# An antibody Fv against a fungal prefoldin beta-like protein

The starting design was an antibody Fv modelled with its loops across the helices of a fungal prefoldin beta-like protein.

Target: MSSSSGSSSAASKRPSDQELTQTYNTMKSELNSLAQKIGELETEADEHTLVVDTITPLDSDRKCFRLVGGVLVERTVKEVLPALKTNQEGIRNVTMQLVQKYKGKEDEFLAFQKKYNIQVKQ

Starting design: VH: EVQLVQSGAEVKKPGSSVKVSCKASGGFFLLSAISWVRQAPGQGLEWMGGINPYRRTTNYAQKFQGRVTITADESTSTAYMELSSLRSEDTAVYYCARLNGVLPELVLNSWGQGTLVTVSS VL: NFMLTQPHSVSESPGKTVTISCTRSSGNIGHNGVYWYQQRPGSAPTTVIYRNNKRSSGVPDRFSGSIDSSSNSASLTISGLKTEDEADYYCQSTDLSRRILVFGGGTKLTVL

Here is the predicted structure of the unmutated complex.
């Protein structure tokens, strides 16, 4: 939105107040969206950890059930545990990537506020 | 430059309340839970509770349930801990901290400087 | 609920190696991340190890963290002991089911 290409004139570097407000709101919305997604993934990872901790001490042939595509399927601990650990690792990896993206976007947001001396209203 | 800075020392009478602030700077306020930990003279670290500003959830240690209230103000990046019905055994240094940080920046400066609260008649 | 149990004190000579244990009473140590904090007298704690075995920035590589699943314990190992390592050390982990954090009782390290 506010990505201005070719601002070659020193006399016209500051966007209008309306453009600055729109850019501010867009950046803040992106940060909030990333934070929400990260929180959802952290909750999912915690749920996986609780299940892994509950079934790890059980006998590997012990019967248990897993929800697969909305259908409850009978499995054994030895079948389910590796899949849960793989899913957990995947969730953590995606979460870390999003956290790094959040930090990059946050740095941009703070730099934007500093560059244009933007004061946040109540 | 991630940092937690706490409000100054307080002297309180039994039966009153205290509210300690913890201002986070350097970003990550939405992504990182803030915990409150106290340490009575000569004693170990005791977790009181924490707040996740993003999930808007609070959790308290059972010992403090009903006496502690932890809040956050996203606009000022500040967390607060209020402890009510103070007793002499509540005399302690109170810390805010990011205890489960996963990024090096959050881990490096993860503890506030501490706030001494003295409860005496 | 689970507890984290640490020895009350340990001591060792400069240049030697010390290991501080942190045993979890129930559940699985390390699955939620074990953190280690150093606290010198009169100072706030600082994080030395995060997520079981990762060193905080600026912490010398002579500090290391490890997990032993068979004894359900974590360890902080400090090699090449220096007098500046004298401090109280705390382990910490999370009880996810109750959404609370648990500290060990702390270990006073003396470097003789």
């Amino acid at each position: 939105m506010s990505s201005s290409s070719g601002s070659s004139s020193a006399a016209s570097k500051r966007p209008s107040d309306q453009e600055l407000t729109q850019t501010y709101n867009t950046m803040k919305s992106e940060l909030n969206s990333l934070a929400q997604k990260i929180g959802e993934l952290e909750t999912e990872a915690d749920e996986h950890t609780l299940v892994v901790d509950t079934i790890t001490p059980l006998d590997s042939d012990r019967k248990c059930f897993r929800l697969v595509g909305g259908v409850l399927v009978e499995r054994t601990v030895k079948e389910v545990l590796p899949a849960l650990k793989t899913n957990q690792e995947g969730i953590r990896n995606v979460t870390m990537q999003l956290v790094q993206k959040y930090k990059g976007k946050e740095d941009e947001f703070l730099a934007f506020q500093k560059k244009y001396n933007i004061q946040v209203k109540q | 430059e991630v940092q937690l800075v706490q409000s100054g020392a307080e002297v309180k009478k039994p039966g009153s309340s205290v509210k300690v602030s913890c201002k986070a700077s350097g970003g990550f306020f939405l992504l990182s839970a803030i915990s409150w930990v106290r340490q009575a003279p000569g004693q170990g670290l005791e977790w009181m509770g924490g707040i996740n500003p993003y999930r808007r959830t609070t959790n308290y240690a059972q010992k403090f349930q009903g006496r502690v209230t932890i809040t956050a103000d996203e606009s000022t990046s500040t967390a607060y801990m209020e402890l009510s019905s103070l007793r002499s055994e509540d005399t302690a240094v109170y810390y805010c901290a990011r205890l489960n940080g996963v990024l090096p920046e959050l881990v490096l400066n993860s503890w506030g400087q501490g706030t001494l609260v003295t409860v005496s008649s | 609920n689970f507890m984290l149990t640490q020895p009350h004190s340990v001591s060792e000579s400069p240049g030697k190696t010390v290991t501080i244990s942190c045993t979890r009473s129930s559940g699985n140590i390390g699955h939620n991340g074990v953190y280690w904090y150093q606290q010198r007298p009169g100072s706030a704690p600082t994080t030395v190890i995060y997520r079981n075995n990762k060193r905080s920035s600026g912490v010398p590589d002579r500090f290391s963290g490890s997990i032993d699943s068979s004894s359900n314990s974590a360890s902080l190992t400090i090699s090449g002991l220096k007098t500046e390592d004298e401090a109280d050390y705390y382990c910490q982990s999370t009880d996810l089911s109750r959404r609370i954090l648990v500290f060990g009782g702390g270990t006073k390290l003396t470097v003789l």

All structures and rankings here came from prediction, not from measurement. Numbering is sequential along each chain; binder residues are marked VH or VL, and all others belong to the target.

VH Leu31 sat in a hydrophobic patch formed by Ala35, Ile38, Val99 and Tyr102, while VH Phe28 lay near Lys103 and Glu106. VH Arg55 paired with Glu42 and Asp46, and the VL loops reached along that helix to Asp53. Each candidate was built on, and compared with, the best design so far, called the template.

## The two ends of the interface

Candidate 1 carried VH p.Phe28Tyr / VL p.Leu96Ser. The phenylalanine had touched Lys103, with a backbone hydrogen bond to Glu106; the leucine had covered Asp46, Thr49 and Leu50. It ranked about level, so the template stayed. In a shifted pose, the tyrosine added Tyr102 while the serine made no lasting contact, so gains may have offset losses.

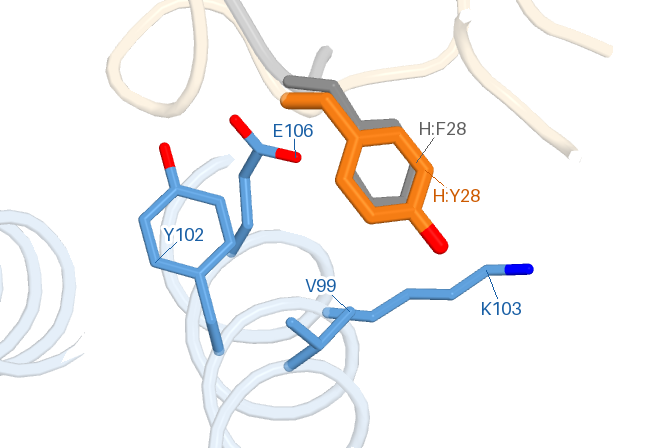
VH p.Phe28Tyr near Tyr102, Lys103 and Glu106, with the old side chain gray, the new one orange and target residues blue. Throughout, dashed lines are the polar contacts of just the one model drawn; the text counts only contacts that most of the models share.

Candidate 2 combined VH p.Gly27Thr / VL p.His31Ser. The glycine had grazed Glu106, and the histidine had hydrogen-bonded to Asp53, with a backbone bond to Arg92. This pair ranked far higher and became the template. The threonine rested against Glu106, the serine kept the Asp53 bond, and a shift brought VH Tyr54 to Ile38 and Glu42. The smaller serine may have let the Fv settle better, though neither substitution was tested alone.

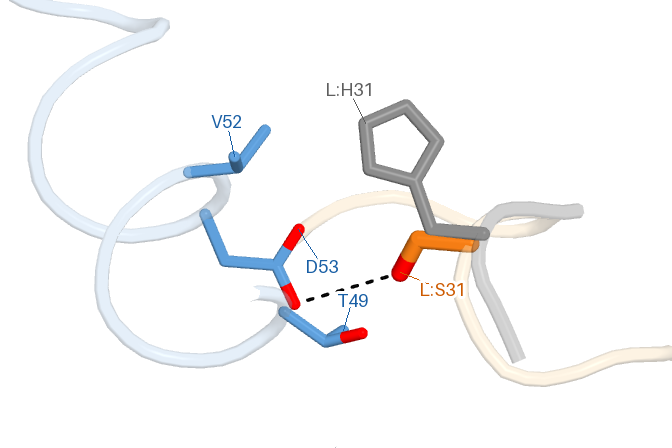
VL p.His31Ser beside Thr49, Val52 and Asp53.

Candidate 3 introduced VH p.Phe28Lys / VL p.Leu96Glu, replacing the ring beside Glu106 and the leucine over Asp46, Thr49 and Leu50. It ranked far lower. No reliable pose emerged, so repulsion between the new glutamate and Asp46 remained only a plausible explanation.

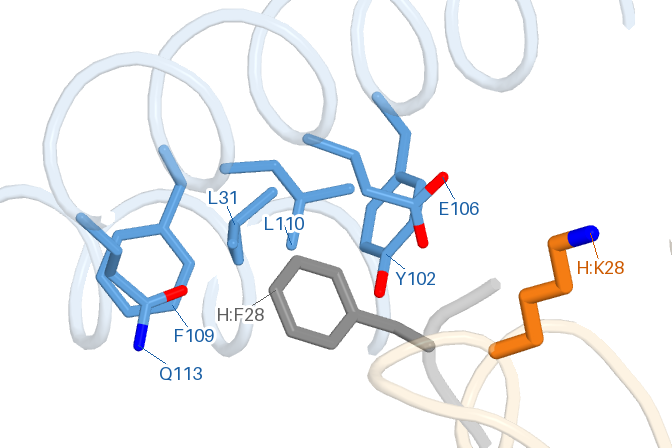
VH p.Phe28Lys laid onto the template's pose, near Tyr102, Glu106 and Phe109.

## The VH loops around Glu42 and Tyr102

In candidate 4, VH p.Phe28Arg / VH p.Val102Asn replaced that same ring and a valine touching Ile38, Glu42 and Val99. The result ranked lower. The arginine formed a salt bridge with Glu106 and the asparagine hydrogen-bonded to Glu42, but the pose moved and VH Tyr54 lost Ala35, Ile38 and its Glu42 bond. The new polar contacts apparently did not repay those losses.

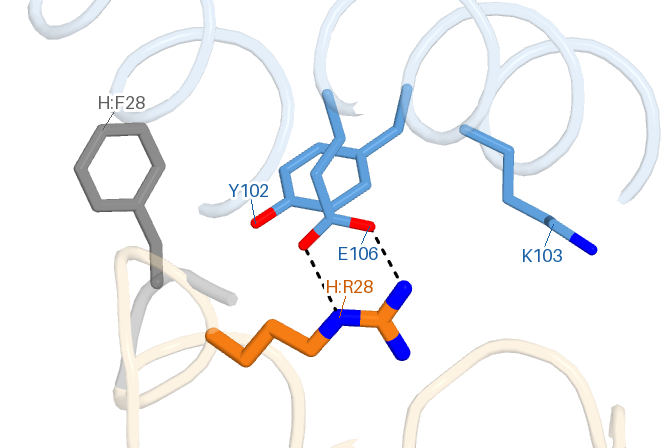
VH p.Phe28Arg near Tyr102, Lys103 and Glu106, with the template laid onto the new pose.

Candidate 5 carried VH p.Tyr54Met / VH p.Val102Trp. The tyrosine had lain over Ala35, Ile38 and Gly39 and hydrogen-bonded to Glu42, which the valine also touched. The ranking hardly moved, and the template was kept. The methionine met only Ile38, whereas the tryptophan spread across Glu42, Ala45, Ile91, Arg92 and Thr95, perhaps compensating.

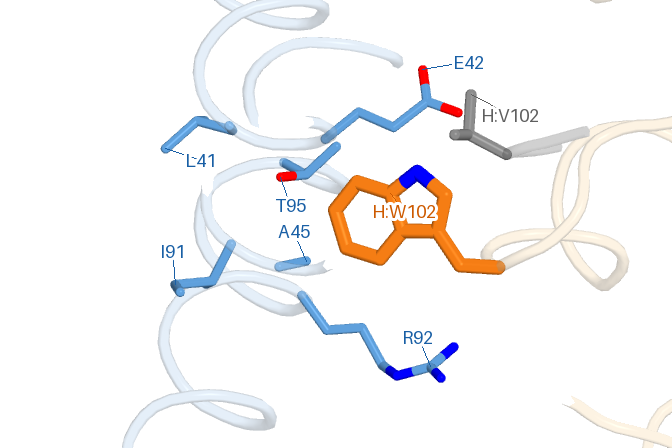
VH p.Val102Trp among Glu42, Ala45, Ile91, Arg92 and Thr95, with the template laid onto the new pose.

Candidate 6 changed the same neighbours of Ile38 and Glu42 through VH p.Tyr54His / VH p.Val102Leu. It ranked higher, and both substitutions were carried forward. The histidine retained Ala35 and the Glu42 bond, while the leucine only brushed Asp46 and Arg92. A compact polar ring may have suited this spot, but the contacts did not clearly explain the gain.

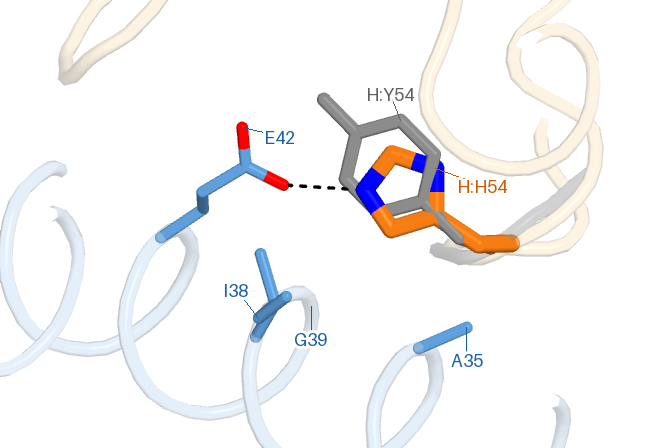
VH p.Tyr54His beside Ala35, Ile38, Gly39 and Glu42.

Candidate 7 introduced VH p.Thr27Gly / VH p.Phe28Met. The threonine had touched Glu106; the phenylalanine now lay against Tyr102 and Lys103. Ranking higher, this became the template. The methionine preserved the ring's contacts and the backbone bond to Glu106, which the glycine scarcely reached. VH Leu31 gained Val99 and VH His54 gained Ile38, suggesting that a more flexible loop seated its neighbours better.

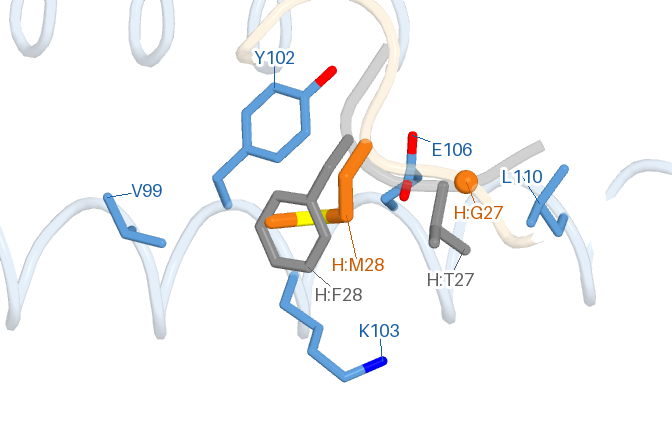
VH p.Thr27Gly / VH p.Phe28Met near Tyr102, Lys103 and Glu106.

## The charged residues along the helices

Candidate 8 combined VH p.Arg55His / VL p.Asn28Ala. The arginine had touched Glu42, hydrogen-bonded to Thr43 and formed a salt bridge with Asp46; the asparagine had bonded to Asp53. The pair ranked far lower. Neither replacement maintained those interactions, and VH His54 lost Ile38 and its Glu42 bond. Removing partners from several acidic residues at once was the likely cost.

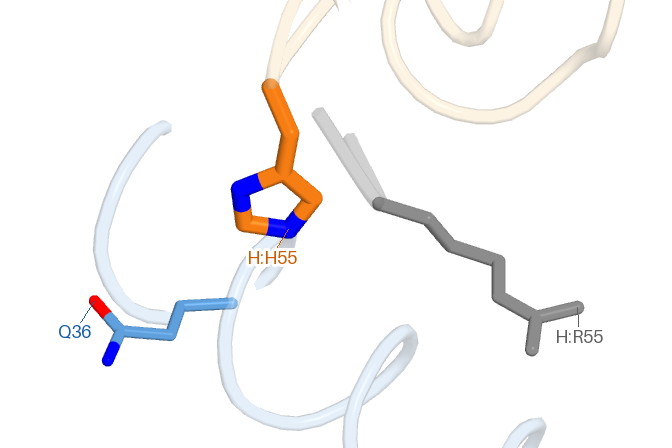
VH p.Arg55His with Gln36, the template laid onto the new pose.

With VH p.His54Trp / VH p.Arg55Lys, candidate 9 replaced the partners of Glu42 and Asp46, respectively. A lower ranking followed. The tryptophan touched Gly39 and Glu42 without a hydrogen bond, and the lysine bonded only to Thr43. Positive charge alone seemed insufficient, perhaps because arginine's longer, forked side chain could span both Thr43 and Asp46.

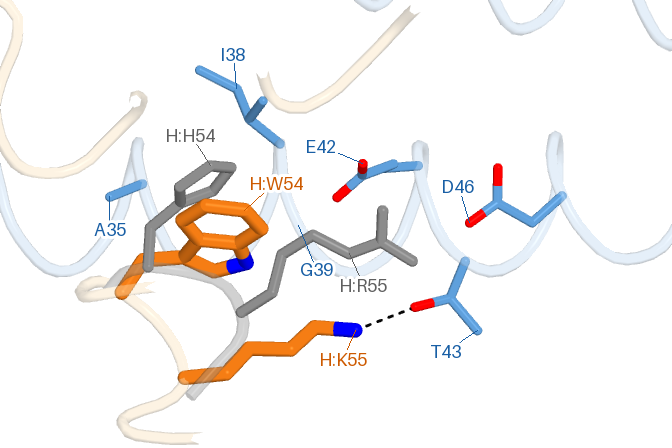
VH p.His54Trp / VH p.Arg55Lys beside Gly39, Glu42, Thr43 and Asp46.

Candidate 10 carried VH p.Leu102Asp / VH p.Leu106Tyr, at leucines touching Glu42 and Lys103, respectively. It ranked much like the template and was not adopted. The aspartate formed a salt bridge with Arg92, and the tyrosine stayed against Lys103. The bridge may have merely repaid the cost of drawing charges out of water.

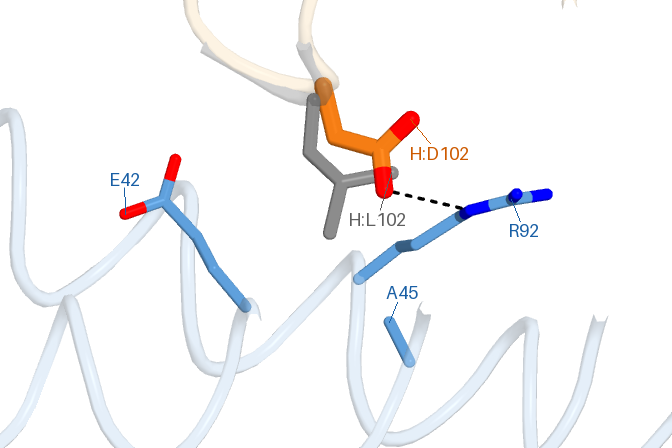
VH p.Leu102Asp near Glu42, Ala45 and Arg92.

## The hydrophobic patch and its rim

Candidate 11 introduced VH p.Leu31Phe / VL p.Asn28Thr. The leucine had nestled among Ala35, Ile38, Val99 and Tyr102, and the asparagine had bonded to Asp53. This design ranked far lower. The phenylalanine reached only Ala35 and Tyr102, and the threonine found no stable partner. Poor ring fit and the missing bond could both have contributed.

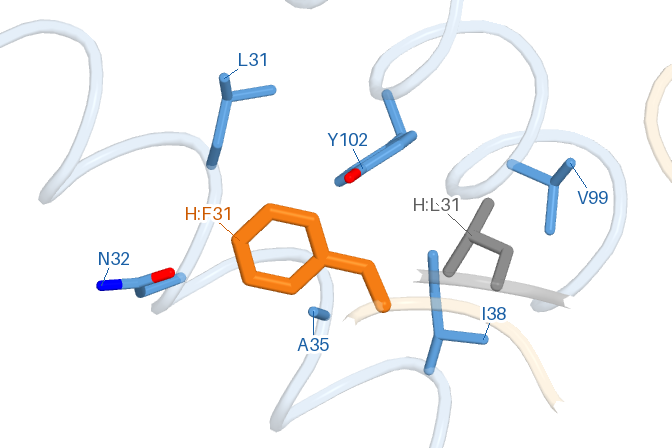
VH p.Leu31Phe among Ala35, Ile38, Val99 and Tyr102.

In candidate 12, VH p.Met28Phe / VH p.His54Phe replaced the methionine against Tyr102 and Lys103 and the histidine bonded to Glu42. The ranking was far lower. VH Phe28 touched Val99 and Lys103, VH Phe54 moved toward Asn32 and Gln36, and VH Arg55 lost its salt bridge. A ring unable to hydrogen-bond may have drawn that loop away from the acidic residues.

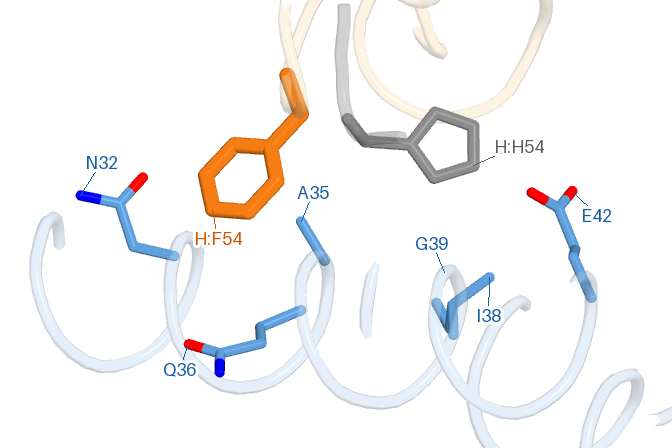
VH p.His54Phe near Asn32, Ala35, Gln36 and Glu42.

Candidate 13 combined VH p.Leu30Ile / VH p.Arg55Leu. The original leucine had touched Ala35, and the arginine Glu42, Thr43 and Asp46. It ranked lower. VH Ile30 met Tyr102 instead, and VH Leu55 reached only Gly39. Losing the arginine's polar bonds probably mattered.

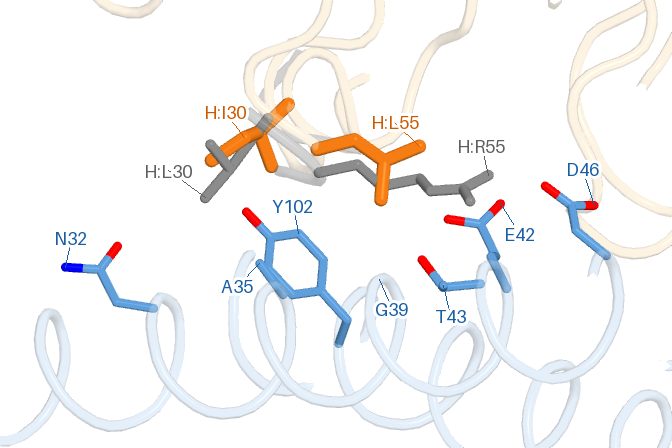
VH p.Leu30Ile / VH p.Arg55Leu with Ala35, Gly39, Asp46 and Tyr102.

Candidate 14 carried VH p.Met28Arg / VL p.Leu96Ser. The methionine had lain against Tyr102 and Lys103, the leucine against Asp46, Thr49 and Leu50. This combination ranked far lower and could not be placed reliably. The serine had been tolerated in candidate 1, so suspicion fell on a positive charge near Lys103, although the templates differed.

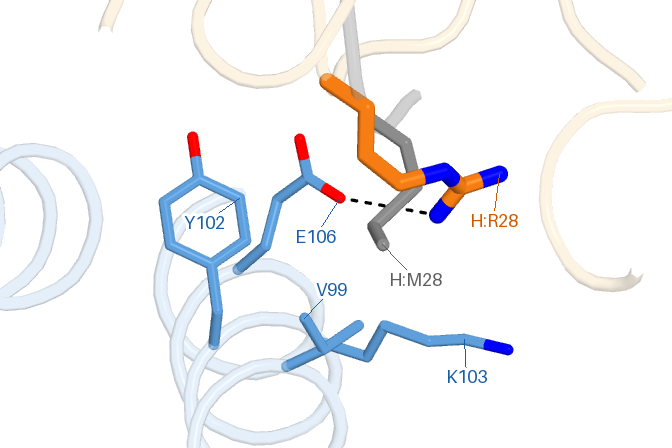
VH p.Met28Arg near Val99, Tyr102, Lys103 and Glu106.

Candidate 15 introduced VH p.Leu31Phe / VH p.Val107Ile. The leucine had occupied the hydrophobic patch, while the valine had only skimmed Val99. The result ranked far lower. The isoleucine made no persistent contact. The phenylalanine kept Ile38, Val99 and Tyr102, but VH Met28 lost Tyr102 and VH His54 lost Ile38 and its Glu42 bond. The bulkier ring probably displaced its neighbours.

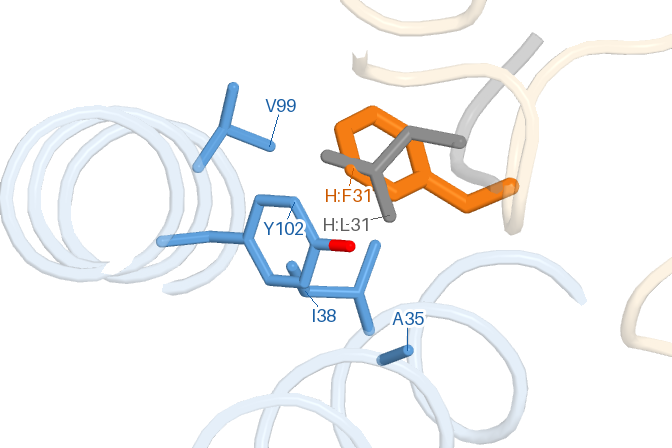
VH p.Leu31Phe beside Ala35, Ile38, Val99 and Tyr102.

## The whole interface

Candidate 7 was the best overall and ranked far higher than the start, with a moderately confident predicted interface. Its net substitutions were VH p.Phe28Met / VH p.Tyr54His / VH p.Val102Leu / VL p.His31Ser.

Final design: VH: EVQLVQSGAEVKKPGSSVKVSCKASGGMFLLSAISWVRQAPGQGLEWMGGINPHRRTTNYAQKFQGRVTITADESTSTAYMELSSLRSEDTAVYYCARLNGLLPELVLNSWGQGTLVTVSS VL: NFMLTQPHSVSESPGKTVTISCTRSSGNIGSNGVYWYQQRPGSAPTTVIYRNNKRSSGVPDRFSGSIDSSSNSASLTISGLKTEDEADYYCQSTDLSRRILVFGGGTKLTVL

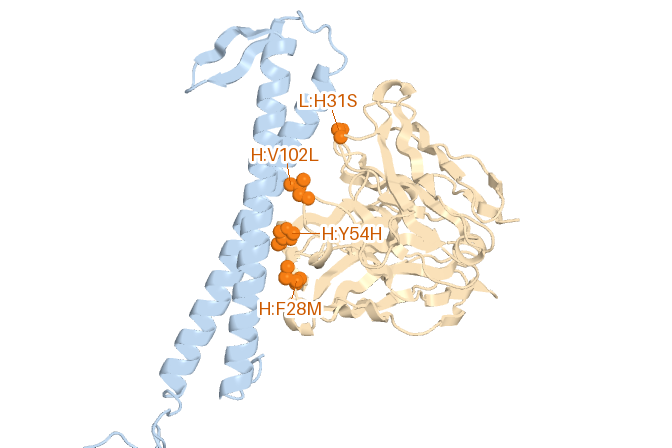
The final complex, with the target pale blue, the binder pale orange and side chains differing from the start as orange spheres.

Because substitutions came in pairs, preferences at single positions remained inferences. The predictions favored leucine at VH 31 in the hydrophobic patch, with an uncharged side chain such as methionine at VH 28 against Tyr102 and Lys103. Along the acidic stretch, they favored histidine at VH 54 for Glu42, arginine at VH 55 for Thr43 and Asp46, and small hydrogen-bond donors, VL Asn28 and VL Ser31, for Asp53. VL Leu96 covered the surface in between, and VH 102 accepted varied side chains.

The predictions disfavored phenylalanine at VH 31, positive charge at VH 28, phenylalanine or tryptophan at VH 54, and every tested replacement of VH Arg55 or VL Asn28.